A minibinder against bacterial mannose-6-phosphate isomerase

The surface that this 64-residue helical minibinder covered on bacterial mannose-6-phosphate isomerase was made mostly of loops, with aromatic side chains lying among charged ones. All structures and effects on binding described here were computed, and none was measured.

Target sequence: MDDKVNLAAKLALLDKPYSPGIVGYLNDLKLVVVKAHGDFVWHKHDDTDDFFLVVKGRLRIELRDRVVELEEGELFVVPRGVEHRPRADEEAHVLLIEPRGTVNTGDAGGELTAEERHI

Starting binder: GRAREALDPEALEFYDYLEGFMREQAASLSPEEKRRIVAETPEDSKSPALRAQRAFLEDTLEEQ

Predicted starting complex, target first:
Amino acid sequence: MDDKVNLAAKLALLDKPYSPGIVGYLNDLKLVVVKAHGDFVWHKHDDTDDFFLVVKGRLRIELRDRVVELEEGELFVVPRGVEHRPRADEEAHVLLIEPRGTVNTGDAGGELTAEERHI
Amino acid sequence: GRAREALDPEALEFYDYLEGFMREQAASLSPEEKRRIVAETPEDSKSPALRAQRAFLEDTLEEQ
Repeated sequence: MDDKVNLAAKLALLDKPYSPGIVGYLNDLKLVVVKAHGDFVWHKHDDTDDFFLVVKGRLRIELRDRVVELEEGELFVVPRGVEHRPRADEEAHVLLIEPRGTVNTGDAGGELTAEERHI
Repeated sequence: GRAREALDPEALEFYDYLEGFMREQAASLSPEEKRRIVAETPEDSKSPALRAQRAFLEDTLEEQ
């Protein structure tokens, strides 16, 4: 049984940059934490917006025409269809909120449900 | 593919655990956007994630 979630404690379990861990659910959304360090890949989602909230440190979200810089306590939502690339010069701790069982698995939704990495 | 097989171990680790994500993202990217990313990303980029993405997109474009 999970009472409350301590994000710092959950983030401490992650050992690789950009390797996410699911820490909970809200309706059809999953709550995911990740450590950002270095440049991630260019990507976009045609069907969903991308939510980023900085829990600790500083995250840059590079867009093709500008850079959005987020410090602790700040959030940004990248609209669907907008290409972006997260970047962090030093390790940043980030909370993501995204639809479960859809665009994030690349596989079948069944694998997402049955084989998601829950921490 | 061929570009994946040439990756260093660090980039290959990123490739393997991000492959599903990169495959889905490639479906959202046009061929021109894929080529742009490849052209902008040096083979010796300091980012292992970008090295992995470059290799993934190169192999994807060659298989098309």

The binder's second helix lay along target Lys16, Ser19 and the loop from Phe40 to His45. Its third helix faced target Trp42, Lys44 and Arg64, while its fourth helix and the preceding loop met Asp39, Val41, Trp42 and Arg85. Each trial made replacements in the current lead, the best binder so far, which at first was the starting design.

Trial 1 combined F14L and Y17W in the second helix, where Phe14 grazed target Pro17 and Tyr17 rested against target Ser19. The pair appeared detrimental to predicted binding. No reliable bound arrangement emerged, so neither replacement could be singled out.

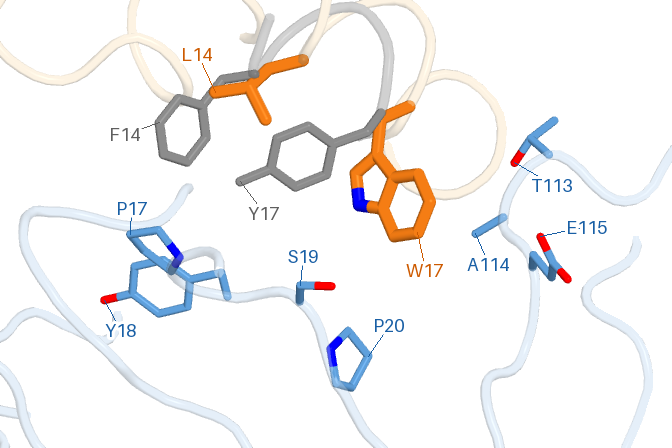
Y17W and F14L near target Pro17, Tyr18 and Ser19, with old side chains in gray, new ones in orange and target residues in blue. Only one of the repeated predictions is pictured each time, with dashes for its possible hydrogen bonds; some don't hold up in repeat predictions, and the text doesn't count them.

Trial 2 paired E24L with Q53I. Glu24, in the second helix, touched target Val103, while Gln53, in the fourth, lay against target Val41 and hydrogen-bonded to the backbone of Trp42. The predicted effect was much weaker binding. The variant could not be placed with confidence. Isoleucine's side chain cannot form that hydrogen bond, which may have contributed.

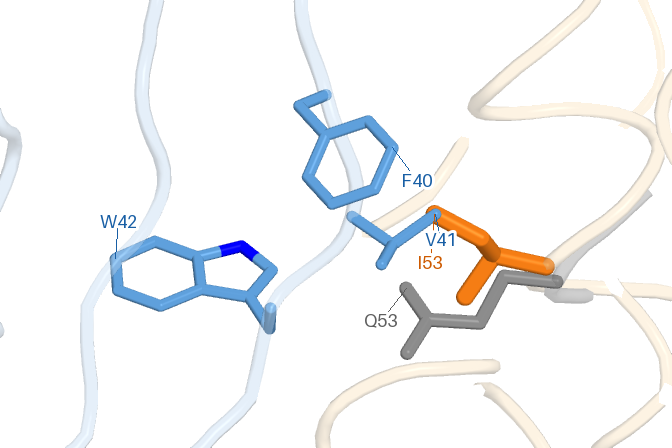
Q53I, overlaid on the earlier design's pose, beside target Phe40, Val41 and Trp42.

Trial 3 made E5A in the first helix, where Glu5 had no lasting contact with the target. The result was predicted to be on par with the current lead and was not kept. Ala5 also stayed clear of the target. Elsewhere, binder Gln25 lost its hydrogen bond to target His45 and binder Ser28 its packing against target Lys44, suggesting that neither was essential.

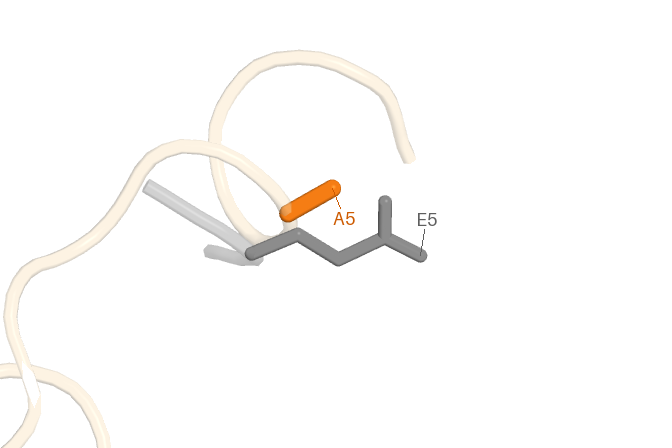
E5A, with no target residue near enough to be drawn.

Trial 4 introduced F14V and F21H. Phe14 only brushed target Pro17, whereas Phe21, further along the second helix, nestled against target Phe40, Val41 and His43. The variant's modelled engagement with the target faded. Its placement was uncertain, but the more polar histidine may have suited this largely nonpolar patch less well.

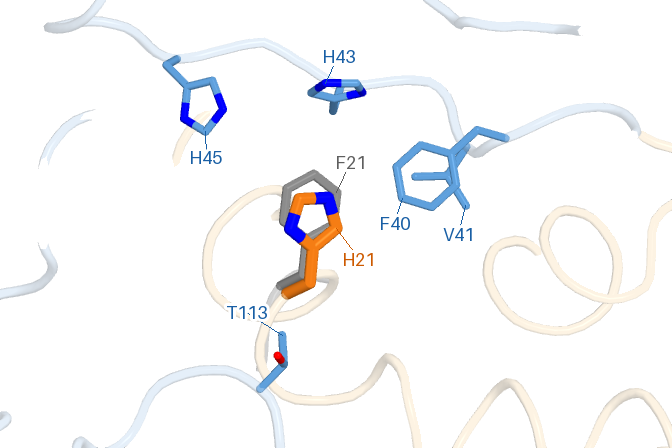
F21H beside target Phe40, Val41 and His43.

Trial 5 changed the same phenylalanine with F21W and added I37M in the third helix, where Ile37 leaned on target Trp42. Together they appeared highly detrimental to predicted binding. No dependable complex was obtained. Both replacements were hydrophobic, so altered size or shape at either site was a plausible cause.

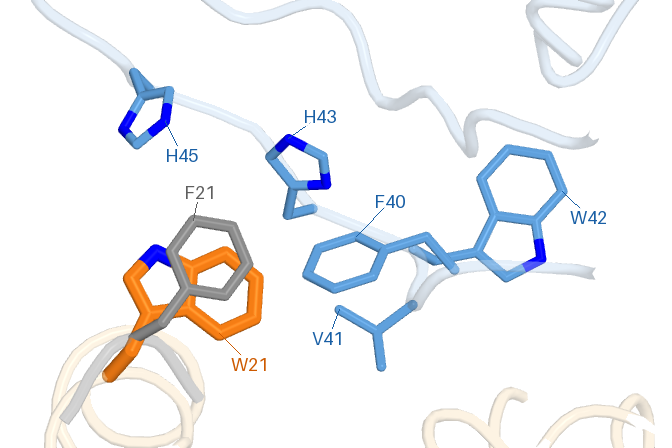
F21W beside target Phe40, Val41, Trp42 and His43.

Trial 6 shortened two side chains with E24D and L50A. Glu24 had touched target Val103, and Leu50, in the fourth helix, had lain against target Asp39 and Arg85. The expected effect was neither stronger nor weaker binding, and the current lead stayed. Asp24 still reached Val103, Ala50 made no consistent contact, and binder Phe21 picked up target Asn104. The leucine's contacts therefore seemed dispensable, unless the other changes compensated.

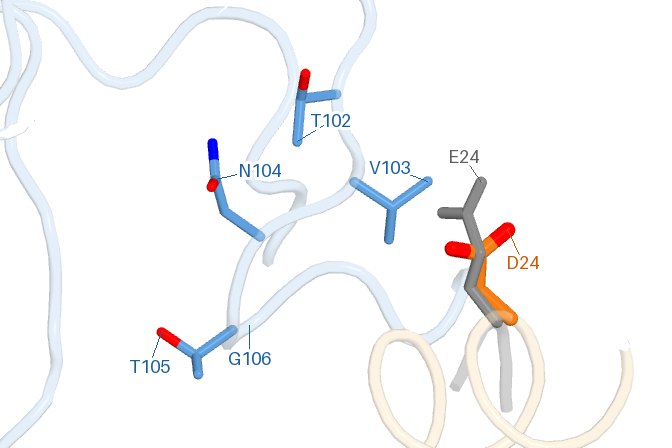
E24D near target Val103 and Asn104.

Trial 7 tested L50H alone, replacing the leucine beside target Asp39 and Arg85. This gave a predicted poorer binder than the current lead. No trustworthy arrangement was found. Since alanine had been tolerated, difficulty accommodating a polar ring seemed a likelier cause than lost leucine contacts.

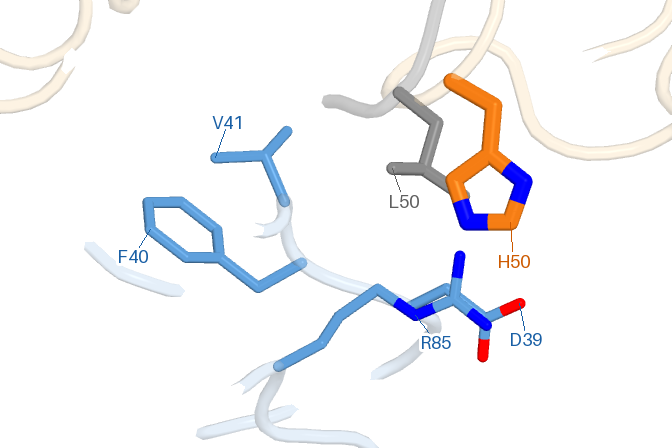
L50H near target Asp39 and Arg85.

Trial 8 joined G20S to Q53S. Gly20, in the second helix, had no regular partner, while Gln53 met target Val41 and the Trp42 backbone. The variant's engagement was predicted to fade sharply. Its contacts could not be established. Serine can form hydrogen bonds but may have been too short to stand in for glutamine, although G20S could also have mattered.

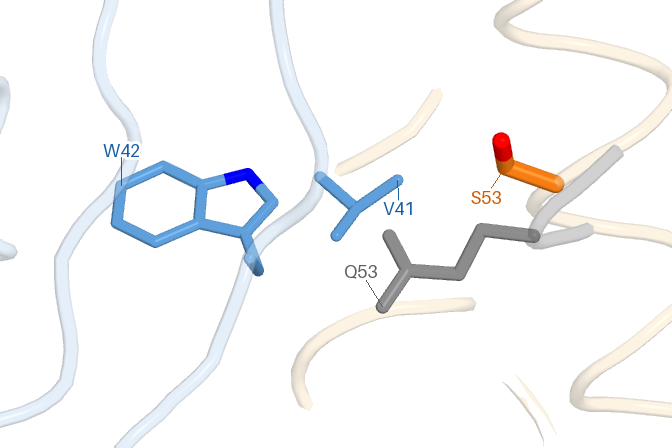
Q53S, superimposed on the earlier design's pose, near target Val41 and Trp42.

Trial 9 made F21N and Q53F, replacing two residues that both touched target Val41 and its neighbours. The combination appeared severely detrimental to computed binding. The binder found no convincing position, perhaps because it had given up both an aromatic contact and a hydrogen bond to the same target loop.

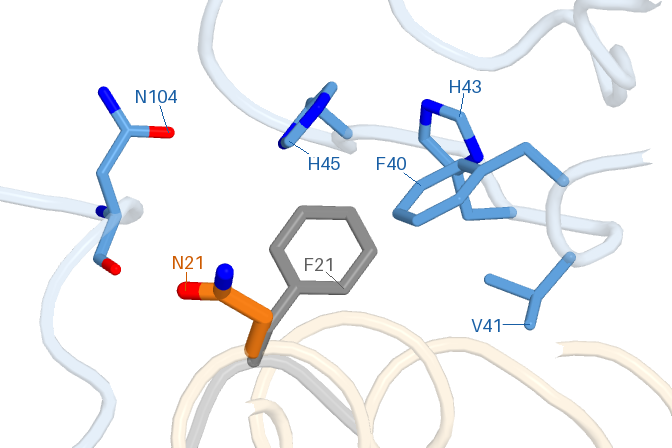
F21N, overlaid on the earlier design's pose, near target Phe40, Val41 and His43.

Trial 10 made Q25L in the second helix. Gln25 had rested on target His43 and hydrogen-bonded to His45 and the backbone of Lys44. The predicted effect was weaker binding. Leucine could not supply those bonds, but without a reliable complex their loss could not be distinguished from a poor fit of the new side chain.

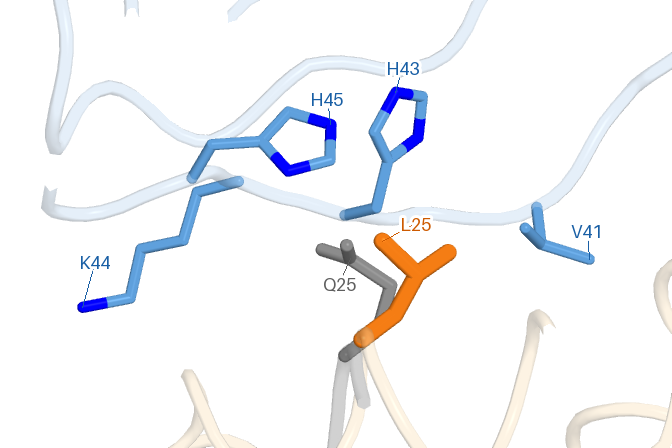
Q25L beside target His43, Lys44 and His45.

Trial 11 combined S47H with Q53Y. Ser47, in a binder loop, touched target Asp39 and hydrogen-bonded to its backbone, much as Gln53 bonded to that of target Trp42. The result was predicted to be a far poorer binder than the current lead. No clear bound geometry emerged. Bulky rings may have been unable to preserve these close approaches to the target's main chain.

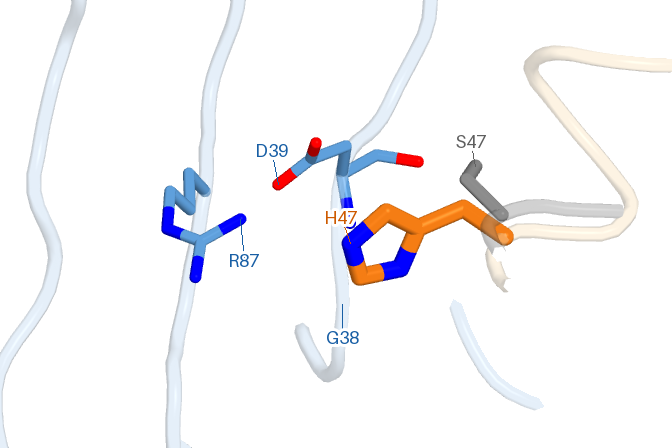
S47H, placed on the earlier design's pose, near target Gly38, Asp39 and Arg87.

Trial 12 paired Q25V with E63R. Gln25 contacted target His43, Lys44 and His45, while Glu63, late in the fourth helix, had no stable target contact. The variant's predicted engagement intensified, and it became the current lead with both replacements. Val25 kept the packing against His43 without glutamine's hydrogen bonds, and binder Ser28 lost its backbone bond to target Lys44. Arg63 stayed out of the interface. Compact valine may have fitted where the longer leucine had not, though neither replacement was tested alone, and the charge reversal could have contributed.

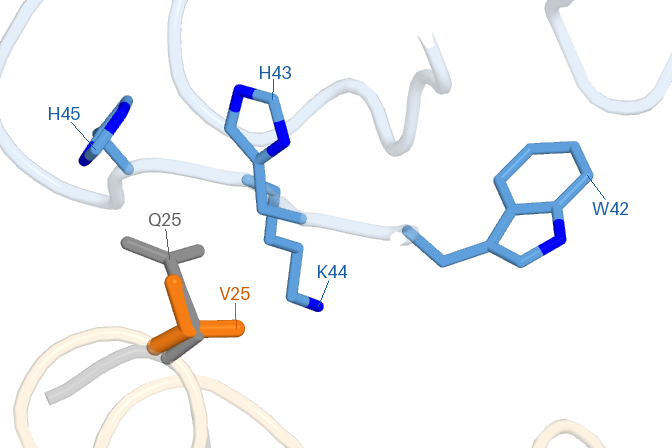
Q25V beside target His43, Lys44 and His45.

Trial 13 made L50V, again replacing the leucine that faced target Asp39 and Arg85. It appeared strongly detrimental to predicted binding. The variant had no dependable placement. Size alone was an unlikely reason, given the earlier tolerance of alanine. Valine branches next to the backbone, which may have disturbed this particular stretch of helix.

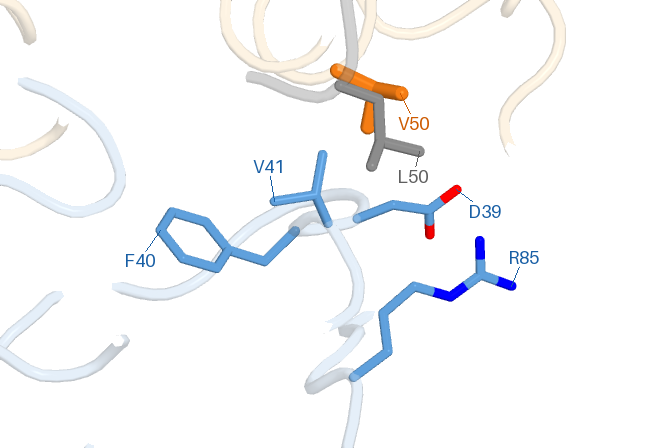
L50V near target Asp39, Val41 and Arg85.

Trial 14 made Y17R. In the current lead, Tyr17 hydrogen-bonded to target Ser19 and lay against both Ser19 and Glu115. The predicted effect was stronger binding, and the replacement was carried forward. Arg17 hydrogen-bonded to the backbones of target Pro17 and Tyr18. Arginine's reach and multiple donor groups suit exposed backbone carbonyls, and these bonds probably outweighed both its proximity to the positive target Lys16 and a lost contact between binder Ala49 and target Phe40.

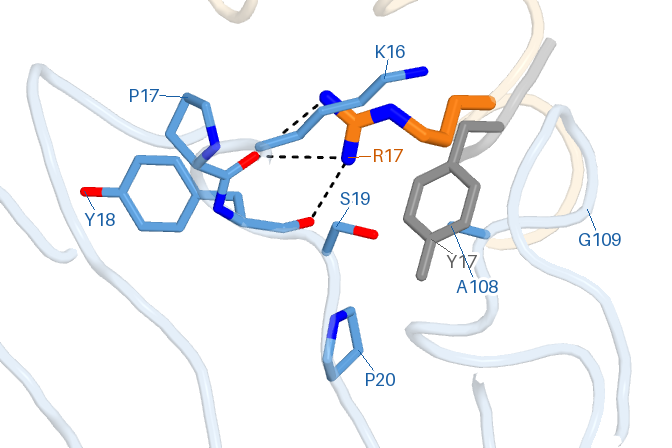
Y17R beside target Lys16, Pro17, Tyr18 and Ser19.

Trial 15 made I37Q at the isoleucine resting on target Trp42. This produced a predicted much poorer binder than the current lead. Gln37 only skimmed target Trp42 and Glu83. Binder Arg36 traded its packing against target Arg64 for a salt bridge to Glu83, binder Ala49 regained target Phe40, and binder Leu50 left target Asp39. The gains apparently could not replace a nonpolar contact with the tryptophan ring.

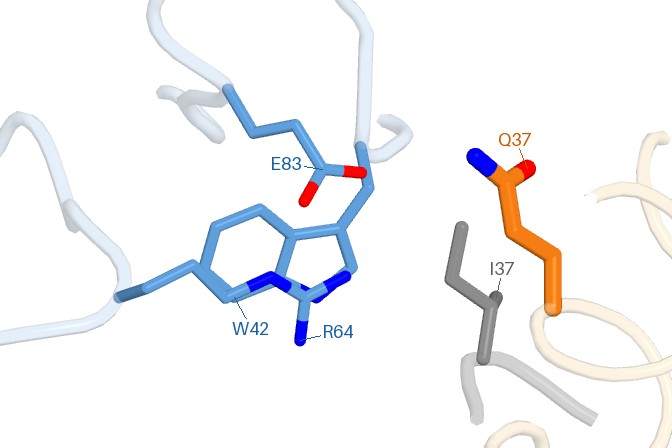
I37Q near target Trp42, Arg64 and Glu83.

Trial 16 made L29W in the loop after the second helix, where Leu29 lay against target Lys44. The variant's modelled engagement faded. Trp29 touched target Trp42, His43 and Glu83 and hydrogen-bonded to Glu83, and binder Arg36 again exchanged its Arg64 packing for a salt bridge to Glu83. However, binder Glu33 lost its salt bridge to target Lys44. The interactions around that lysine may have been worth more than everything the larger ring added.

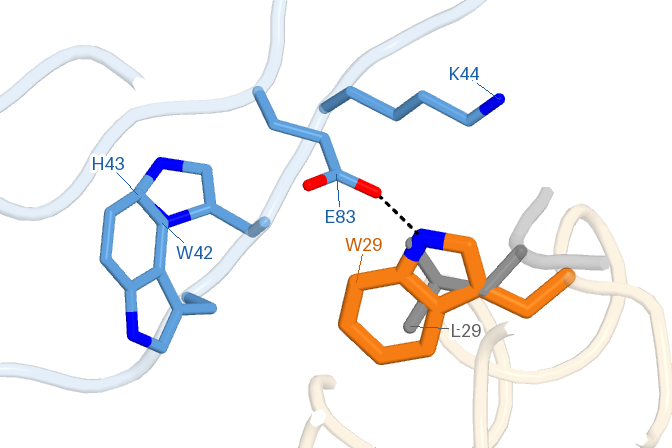
L29W among target Trp42, His43, Lys44 and Glu83.

Trial 17 combined R36A and L50Y. Arg36, in the third helix, touched target Arg64 despite their like charges, and Leu50 met target Asp39 and Arg85. The pair appeared very detrimental to computed binding. No credible complex resulted. Tyrosine may have been hard to accommodate, as histidine seemed to be, but the part played by R36A remained unknown.

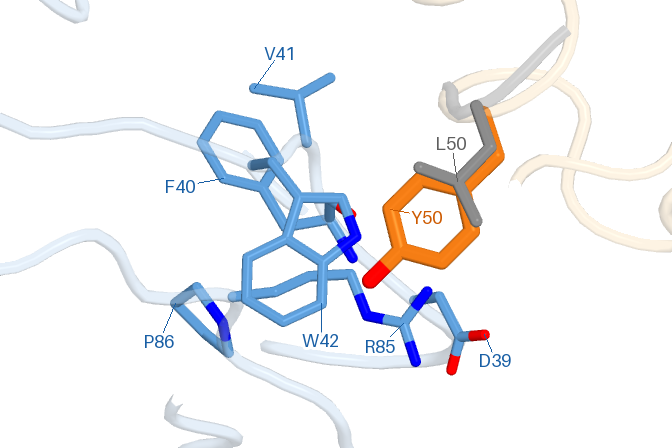
L50Y, overlaid on the earlier design's pose, near target Asp39, Trp42 and Arg85.

Trial 18 made I37L, exchanging the isoleucine on target Trp42 for its isomer. The predicted effect was far weaker binding. The new contacts could not be determined. Because leucine matches isoleucine in size and is similarly nonpolar, the result suggested that the position of the branch mattered.

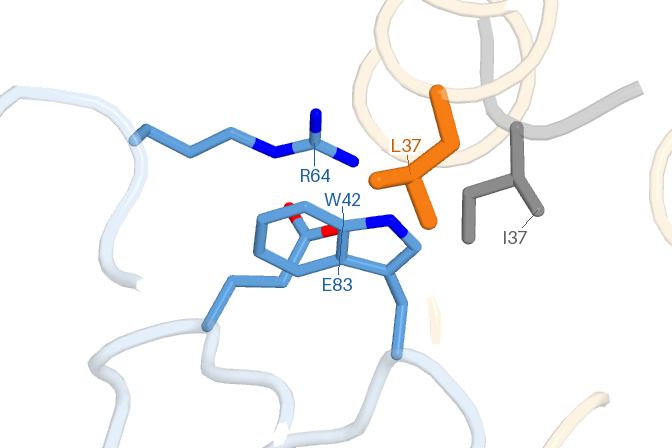
I37L, superimposed on the earlier design's pose, near target Trp42, Arg64 and Glu83.

The best design overall came from trial 14 and carried Y17R, Q25V and E63R. It was predicted to bind far better than the starting design, with moderate confidence in the modelled interface.

Final binder: GRAREALDPEALEFYDRLEGFMREVAASLSPEEKRRIVAETPEDSKSPALRAQRAFLEDTLERQ

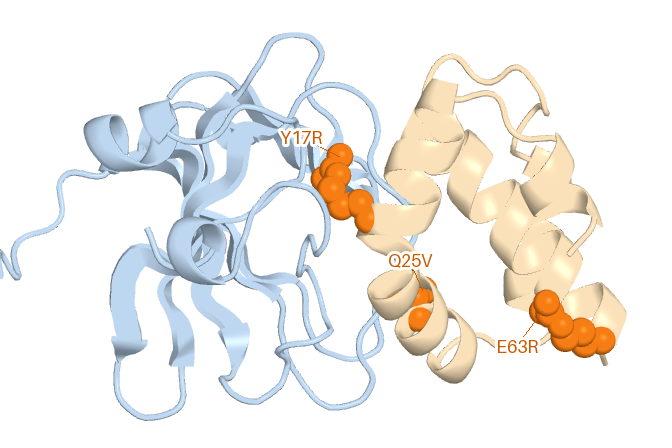
The whole final complex, with the target in pale blue, the binder in pale orange and the side chains changed by Y17R, Q25V and E63R as orange spheres.

Taken together, the predictions favored a binder closely fitted to the target loop from Asp39 to Lys44. Binder Leu18, Phe21, Val25 and Ile37 supplied nonpolar contacts to target Phe40, Val41, Trp42 and His43, with the clearest evidence for isoleucine at position 37. They also favored side chains able to hydrogen-bond to the target backbone, namely arginine at binder position 17 and probably glutamine at 53 and serine at 47, although positions 21, 47 and 53 were only ever changed alongside another residue. Around this centre, binder Glu13, Glu33 and Glu40 paired with target Lys16, Lys44 and Arg64, respectively, and were never replaced.

The predictions disfavored glutamine or even leucine at binder position 37, leucine at 25, tryptophan at 29, and valine or a ring at 50, where leucine or, in one paired trial, alanine served. Against this surface, they rewarded side-chain shape and reach to the backbone more than added bulk.